Researcher: The starting design is a nanobody with this sequence: EVQLVESGGGVVQPGRSLRLSCAASGFIKVTIGDSWVRQAPGKGLEWIGDINVRGFTRYNPSLKSLVTISRDDSTNTLYLQMNSLRAEDTAIYYCAKQAFLSGGLRILWGKGTLVTVSS

Its target is a thiamine-binding protein domain-containing protein from Bacillota: MANAVMAIQVLPEADSTKELLRLVDVAIAEIDAAGMSYEVGAFETTIEGDLDNLMKLLHRIQISVTDSGAPRISNYIKLSYAPAEHILTTDEKLAKYREVNNKNSHQIK

Here is the predicted structure of the unmutated complex.
């Protein structure tokens, strides 16, 4: 069960738009591999999960993106945490109105 | 310091269209995303819309049918097309860019361009 939600915009320093997008794709690959529910939006990626796993993922993103060539990385993050309560996932919030299974991937290309 | 400069403002009759431009005064290494914002006389800032690095847009729902944001990536020029202008669209229009410059990540703001919709 998710006790936290992280919305993140990963901003790797890059010398071109092509390189920026390649480095963002490195971050998205780490998010996908982490196995938590996520949705890639045009302006941020939202990930729902356990706080400890989200922090491990956040840390891994910083390392993987800089190891892939970003000399510096910035992030904008919104984080909600409820240690004693279940935080509703996006799917759970929309269950009353959901008509089709939502995919957690959204093409950024 | 790199500055954004809006242009294309002026006095225009109701019902007409107007295209605003936003250009940088210097080198921008990479543009991440761009926004248009306006401020009517005596009012707070009103977000118009954004365009991301891949060209996806989002708009203020109250303005969505009246505005279109685009960008020419070859010149790094941001545009705002406004249609069917009304007196309530009278405002100072600002552009903003989130971008990498030689000194790192910056948020740049323009000085604004005045649009007056009047007979």
């Amino acid at each position: 069960m998710a006790n936290a939600v992280m919305a993140i915009q990963v901003l790797p320093e890059a010398d071109s738009t092509k390189e920026l997008l390649r480095l963002v794709d490195v971050a998205i690959a780490e998010i996908d591999a982490a196995g938590m529910s996520y949705e890639v939006g045009a302006f941020e990626t939202t990930i729902e999960g356990d706080l400890d796993n989200l922090m491990k993922l956040l840390h891994r993103i910083q390392i993987s993106v800089t190891d892939s060539g970003a000399p510096r990385i910035s992030n904008y993050i919104k984080l909600s945490y409820a240690p004693a309560e279940h935080i509703l996932t996006t799917d759970e919030k929309l269950a009353k109105y959901r008509e089709v299974n939502n995919k957690n991937s959204h093409q950024i290309k | 310091e790199v500055q954004l400069v809006e242009s294309g403002g002026g006095v225009v009759q109701p019902g007409r269209s107007l295209r605003l431009s936003c250009a940088a005064s210097g080198f921008i290494k990479v543009t991440i995303g761009d926004s248009w914002v306006r401020q009517a006389p005596g009012k707070g800032l009103e977000w118009i819309g954004d365009i991301n690095v891949r060209g996806f847009t989002r708009y203020n729902p109250s303005l969505k049918s009246l505005v279109t944001i685009s960008r020419d990536d070859s010149t790094n020029t941001l545009y705002l097309q406004m249609n069917s202008l009304r007196a309530e669209d009278t405002a100072i229009y600002y552009c903003a860019k989130q971008a990498f410059l030689s000194g790192g990540l910056r948020i740049l703001w323009g000085k604004g361009t005045l649009v007056t919709v009047s007979s």

How does the binder sit?

Modeller: Numbering each chain sequentially, the binder's CDR1 meets target L11, D15, S16 and L20. CDR2 covers the target's helical L21 and D25 and loop residues A42 and F43, while CDR3 rests on target P12 and E13. All structures and outcomes here are predictions, with no measurements behind them.

Researcher: In CDR2, F56 lies against target A42. What does F56M do?

Modeller: The substitution is predicted to be neutral. Methionine keeps that contact, and binder N52 also settles against A42, so the ring seems dispensable. The start remains the working design, which changes only when a variant improves on it.

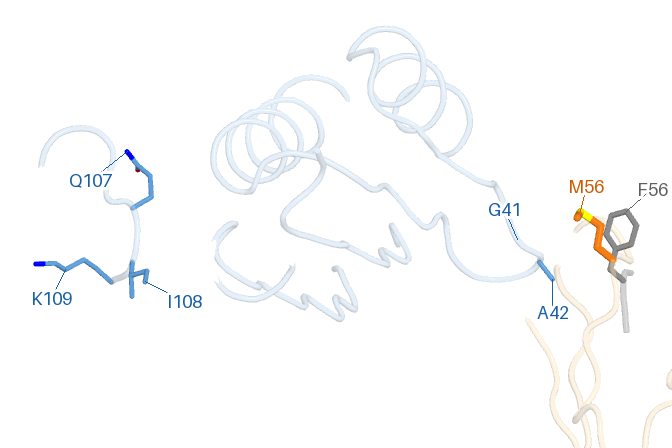
F56M near target G41 and A42, with the old side chain gray, the new one orange and target residues blue. Here and below, any dashes link polar atoms that lie close in one sampled model; the text goes by what most predictions agree on, which may be fewer bonds.

Researcher: In CDR3, Q98 grazes target L11 and Y76, while I107 has no stable contact. What about Q98I with I107Y?

Modeller: Expected affinity is about the same. Both new side chains meet Y76 on a target strand, and binder Y107 hydrogen-bonds to it, but these contacts bring no evident advantage.

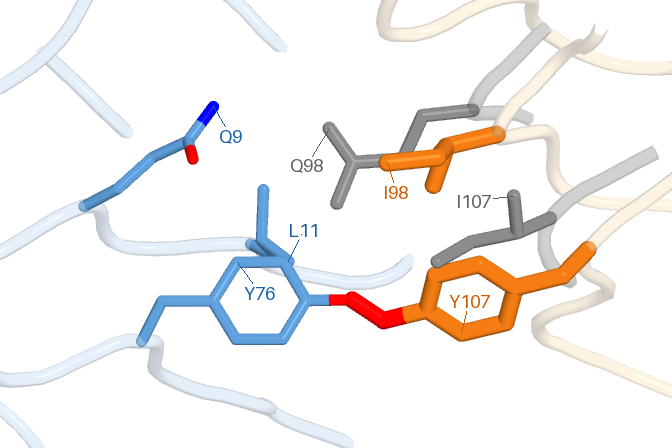
Q98I and I107Y with target Q9, L11 and Y76.

Researcher: R54 in CDR2 leans on target L21 and forms a salt bridge with D25. How does R54Y fare?

Modeller: It is predicted to be neutral. Tyrosine gives up the salt bridge but still covers L21, suggesting that a large side chain can serve against this helix without a charge.

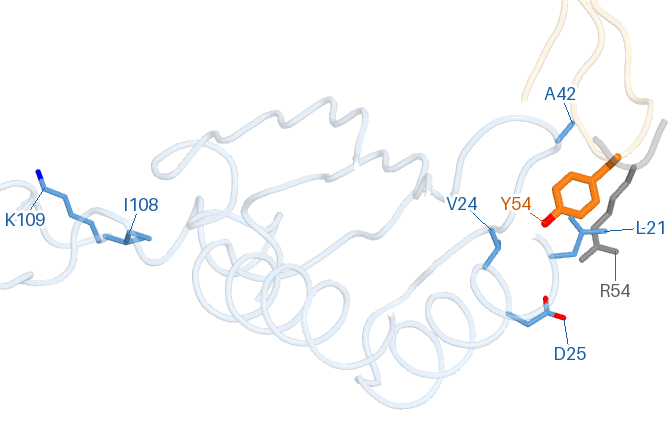
R54Y beside target L21, V24 and D25.

Researcher: Suppose R54S is paired with R58M, also in CDR2, where the arginine touches target F43.

Modeller: That design is expected to reduce affinity. No reliable bound arrangement emerges, so its contacts are unknown. Serine may be too short to reach target L21, but either substitution could be responsible.

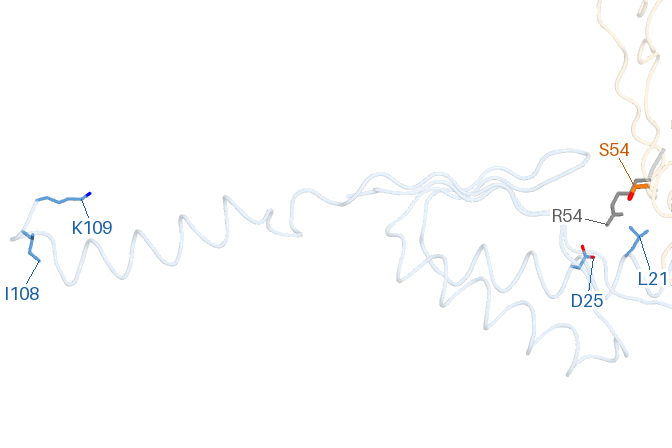
R54S with target L21 and D25.

Researcher: G104 in CDR3 only brushes target R72. What happens with G104Q?

Modeller: The predicted effect is negligible. Glutamine finds no lasting partner on the target, so its extra length apparently goes unused.

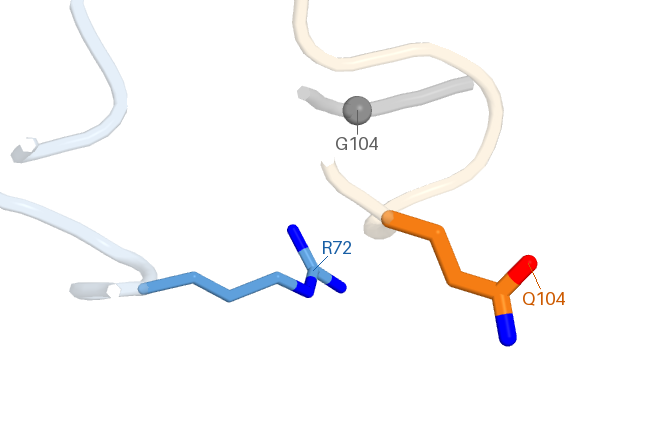
G104Q near target R72.

Researcher: F100 in CDR3 rests on target P12 and E13. And F100W?

Modeller: This is expected to enhance affinity, and it enters the working design. Tryptophan keeps both contacts, reaches target R72, I73 and S74, and hydrogen-bonds to the backbone of L11. Its larger ring and its NH donor, which phenylalanine lacks, probably both help.

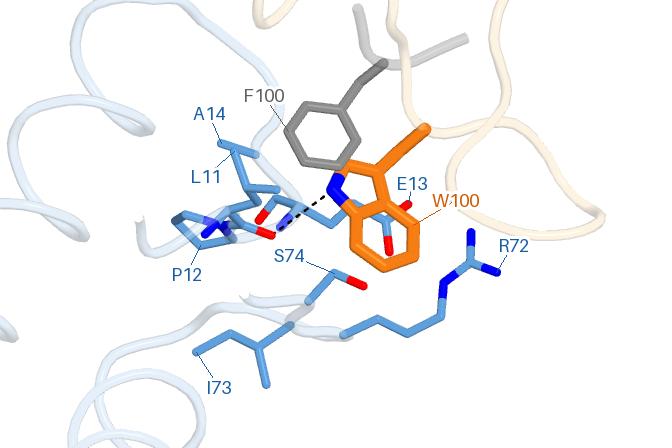
F100W among target L11, P12, E13, R72, I73 and S74.

Researcher: Binder R58 lies against target F43. What does R58Y do?

Modeller: It is predicted to be deleterious, so arginine stays. Tyrosine still touches F43, and the contacts don't explain the decline. Arginine's charge or flexibility may suit that aromatic ring better.

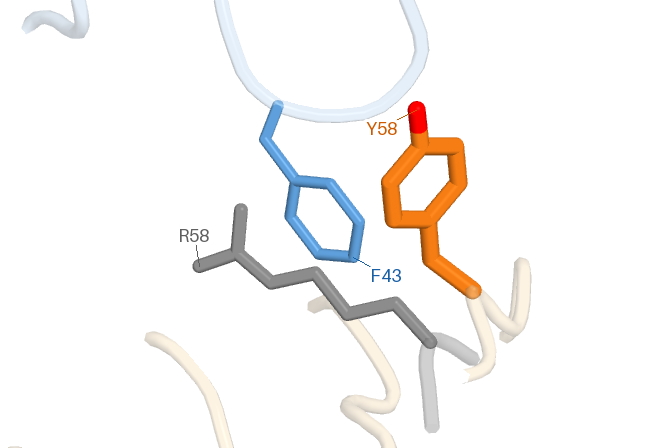
R58Y beside target F43.

Researcher: S102 in CDR3 makes a backbone hydrogen bond to target R72. How about S102D?

Modeller: Little change in affinity is expected. That bond disappears, as does the one from binder W100 to target L11, and aspartate forms no stable salt bridge with R72. A nearby opposite charge does not guarantee a pairing.

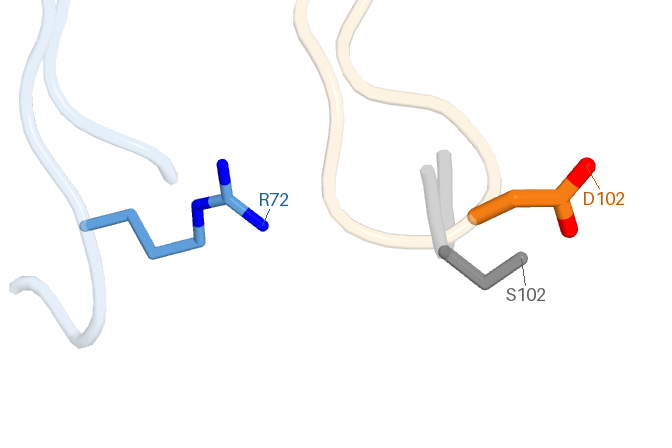
S102D near target R72.

Researcher: T57 in CDR2 has only a glancing contact with target F43. What of T57A?

Modeller: The prediction is neutral. Alanine touches F43 just as lightly, suggesting that the threonine side chain contributes little.

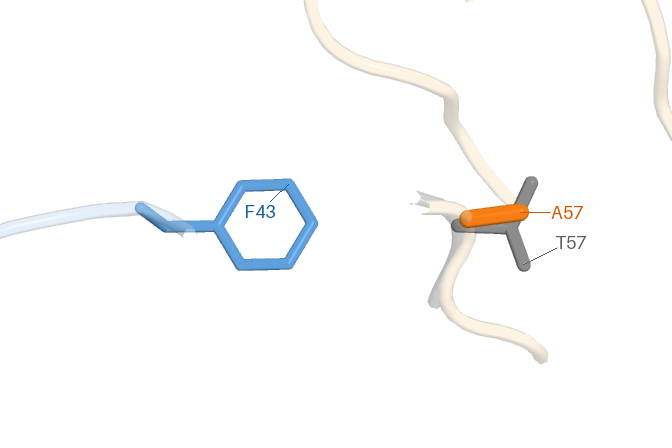
T57A near target F43.

Researcher: What if T57L is combined with R54N, replacing the arginine that meets target L21 and D25?

Modeller: The predicted effect is strongly negative, and the binder can no longer be placed with confidence. Asparagine, like serine, may fail to cover L21, though leucine at 57 could also disturb CDR2. This design cannot separate the two.

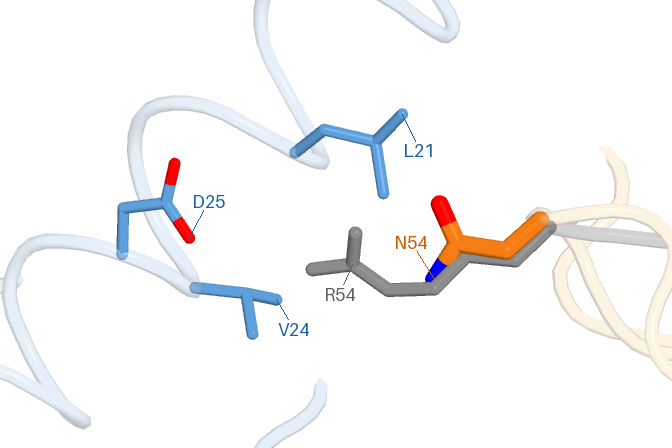
R54N with target L21, V24 and D25.

Researcher: In the working design, Q98 hydrogen-bonds to target Y76, and S102 to target R72. What comes of Q98L with S102D?

Modeller: Together they are predicted to be neutral, so the pair is not kept. Leucine lies against Y76, while aspartate again loses hold of R72. A gain and a loss might be cancelling.

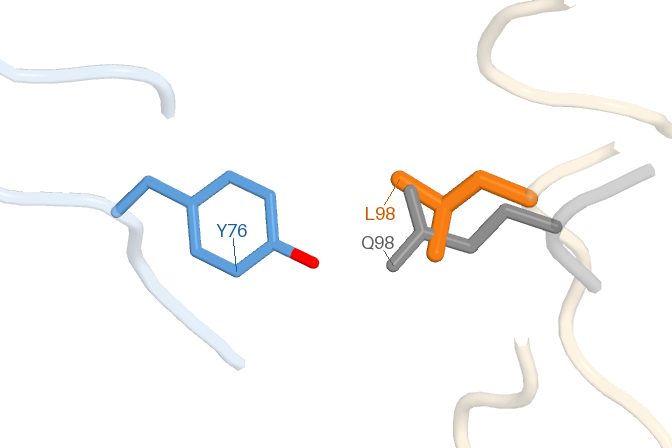
Q98L beside target Y76.

Researcher: Back at binder R58, against target F43, how does R58H compare?

Modeller: Histidine is expected to reduce affinity. Like tyrosine, it retains contact with F43, so touching the ring seems insufficient. A cation–π attraction from arginine would fit both results, since histidine is mostly uncharged, but that is an inference.

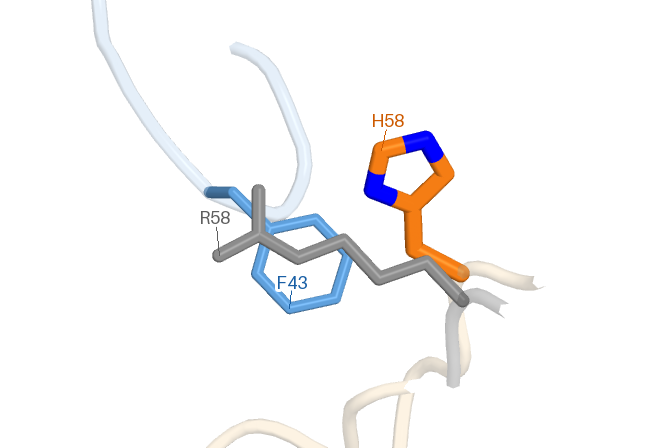
R58H beside target F43.

Researcher: And Q98L alone, replacing the glutamine that hydrogen-bonds to target Y76?

Modeller: The predicted effect is positive, and L98 joins W100 in the working design. Leucine contacts both L11 and Y76 on the target's strands, a surface that plausibly suits a nonpolar partner. S102D apparently masked this benefit. The earlier neutral design with isoleucine here also carried Y107 and F100, so it is no clean comparison.

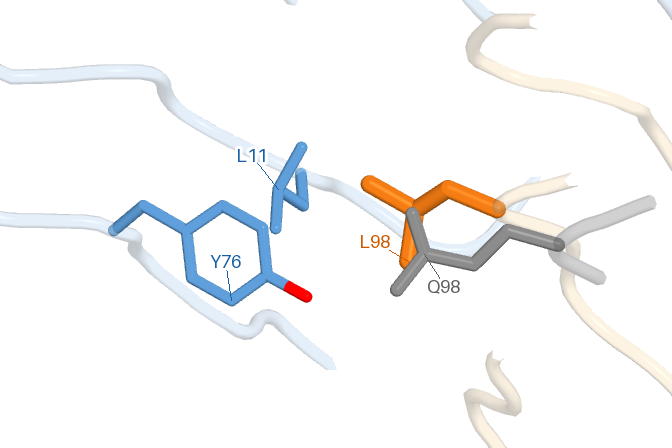
Q98L with target L11 and Y76.

Researcher: K29 in CDR1 now forms a salt bridge with target E13. What does K29Y do?

Modeller: It is predicted to be deleterious, and lysine stays. Tyrosine makes no persistent target contact. The target loop carrying E13 and D15 is acidic, so losing the positive charge is the likely cause.

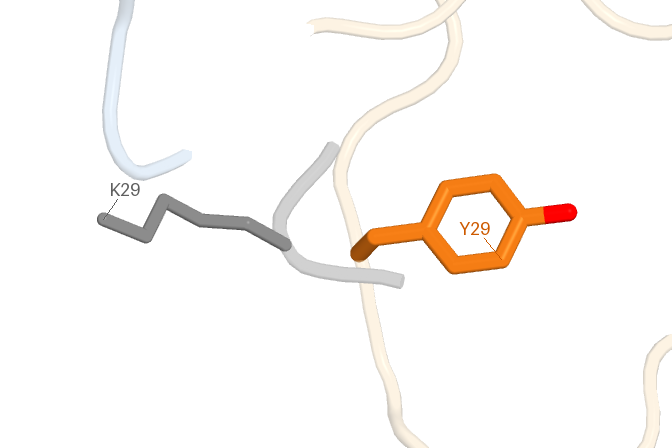
K29Y, with the old binder laid onto the new pose and no target residue close enough to draw.

Researcher: Also in CDR1, I32 touches target L11 and L20, while G33 has no regular partner. What about I32M with G33M?

Modeller: The pair is predicted to be beneficial, and both are carried forward. M32 keeps those contacts, and M33 reaches target F43. Covering more of that ring may explain the gain, although neither substitution can be credited separately.

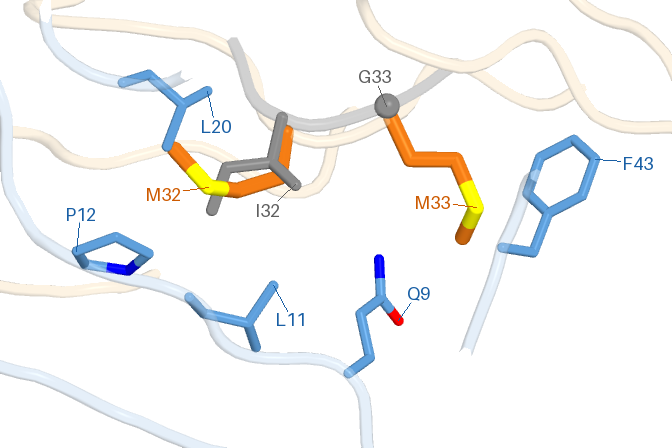
I32M and G33M with target L11, L20 and F43.

Researcher: Binder W100 now hydrogen-bonds to the backbone of target L11 and P12, and touches P12, E13, R72 and I73. What happens with W100F?

Modeller: It is expected to reduce affinity sharply, so tryptophan stays. Phenylalanine meets target L11, P12 and E13, but loses the hydrogen bonds and the reach to R72 and I73. Binder S102 also loses its bond to R72, although binder K29 gains contact with target D15. Tryptophan probably helps hold CDR3 in place.

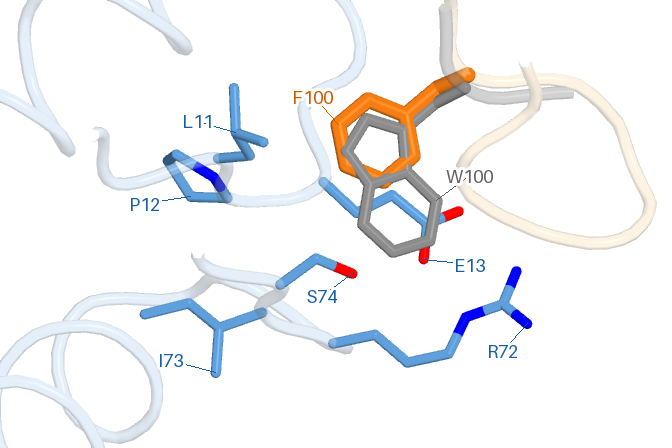
W100F among target L11, P12, E13, R72 and I73.

Researcher: Which design comes out best overall?

Modeller: The one carrying I32M, G33M, Q98L and F100W. It has a confidently modelled interface and is predicted to bind far better than the start: EVQLVESGGGVVQPGRSLRLSCAASGFIKVTMMDSWVRQAPGKGLEWIGDINVRGFTRYNPSLKSLVTISRDDSTNTLYLQMNSLRAEDTAIYYCAKLAWLSGGLRILWGKGTLVTVSS

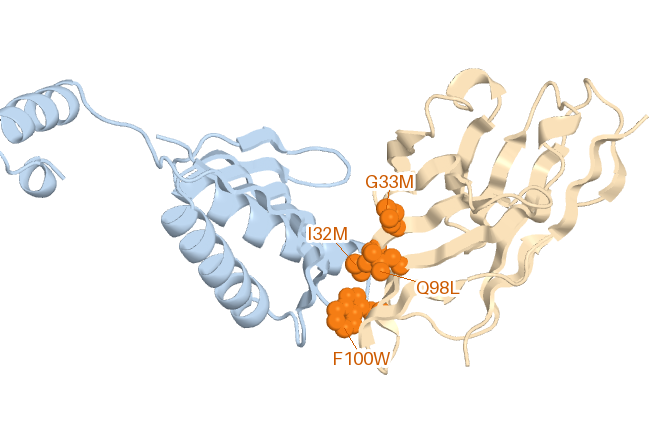
The whole final complex, with the target pale blue, the binder pale orange and side chains that differ from the start as orange spheres.

Researcher: What does this target want from a binder?

Modeller: The predictions favor tryptophan at binder position 100, bonding to the target backbone at L11 and P12 while reaching R72 and I73. They favor nonpolar coverage of target L11, L20, F43 and Y76, supplied by leucine at 98 and the methionine pair at 32 and 33. Around these, they prefer lysine at 29 facing the target's acidic loop, arginine at 58 against target F43, and a large residue at 54, arginine or tyrosine, against target L21.

Binder positions 56 and 104 tolerate the substitutions tried, without predicted gain. The changes to avoid are phenylalanine at 100, tyrosine at 29, tyrosine or histidine at 58, and aspartate at 102 alongside L98. Short polar residues at 54 also look unfavorable, though that evidence comes only from paired substitutions.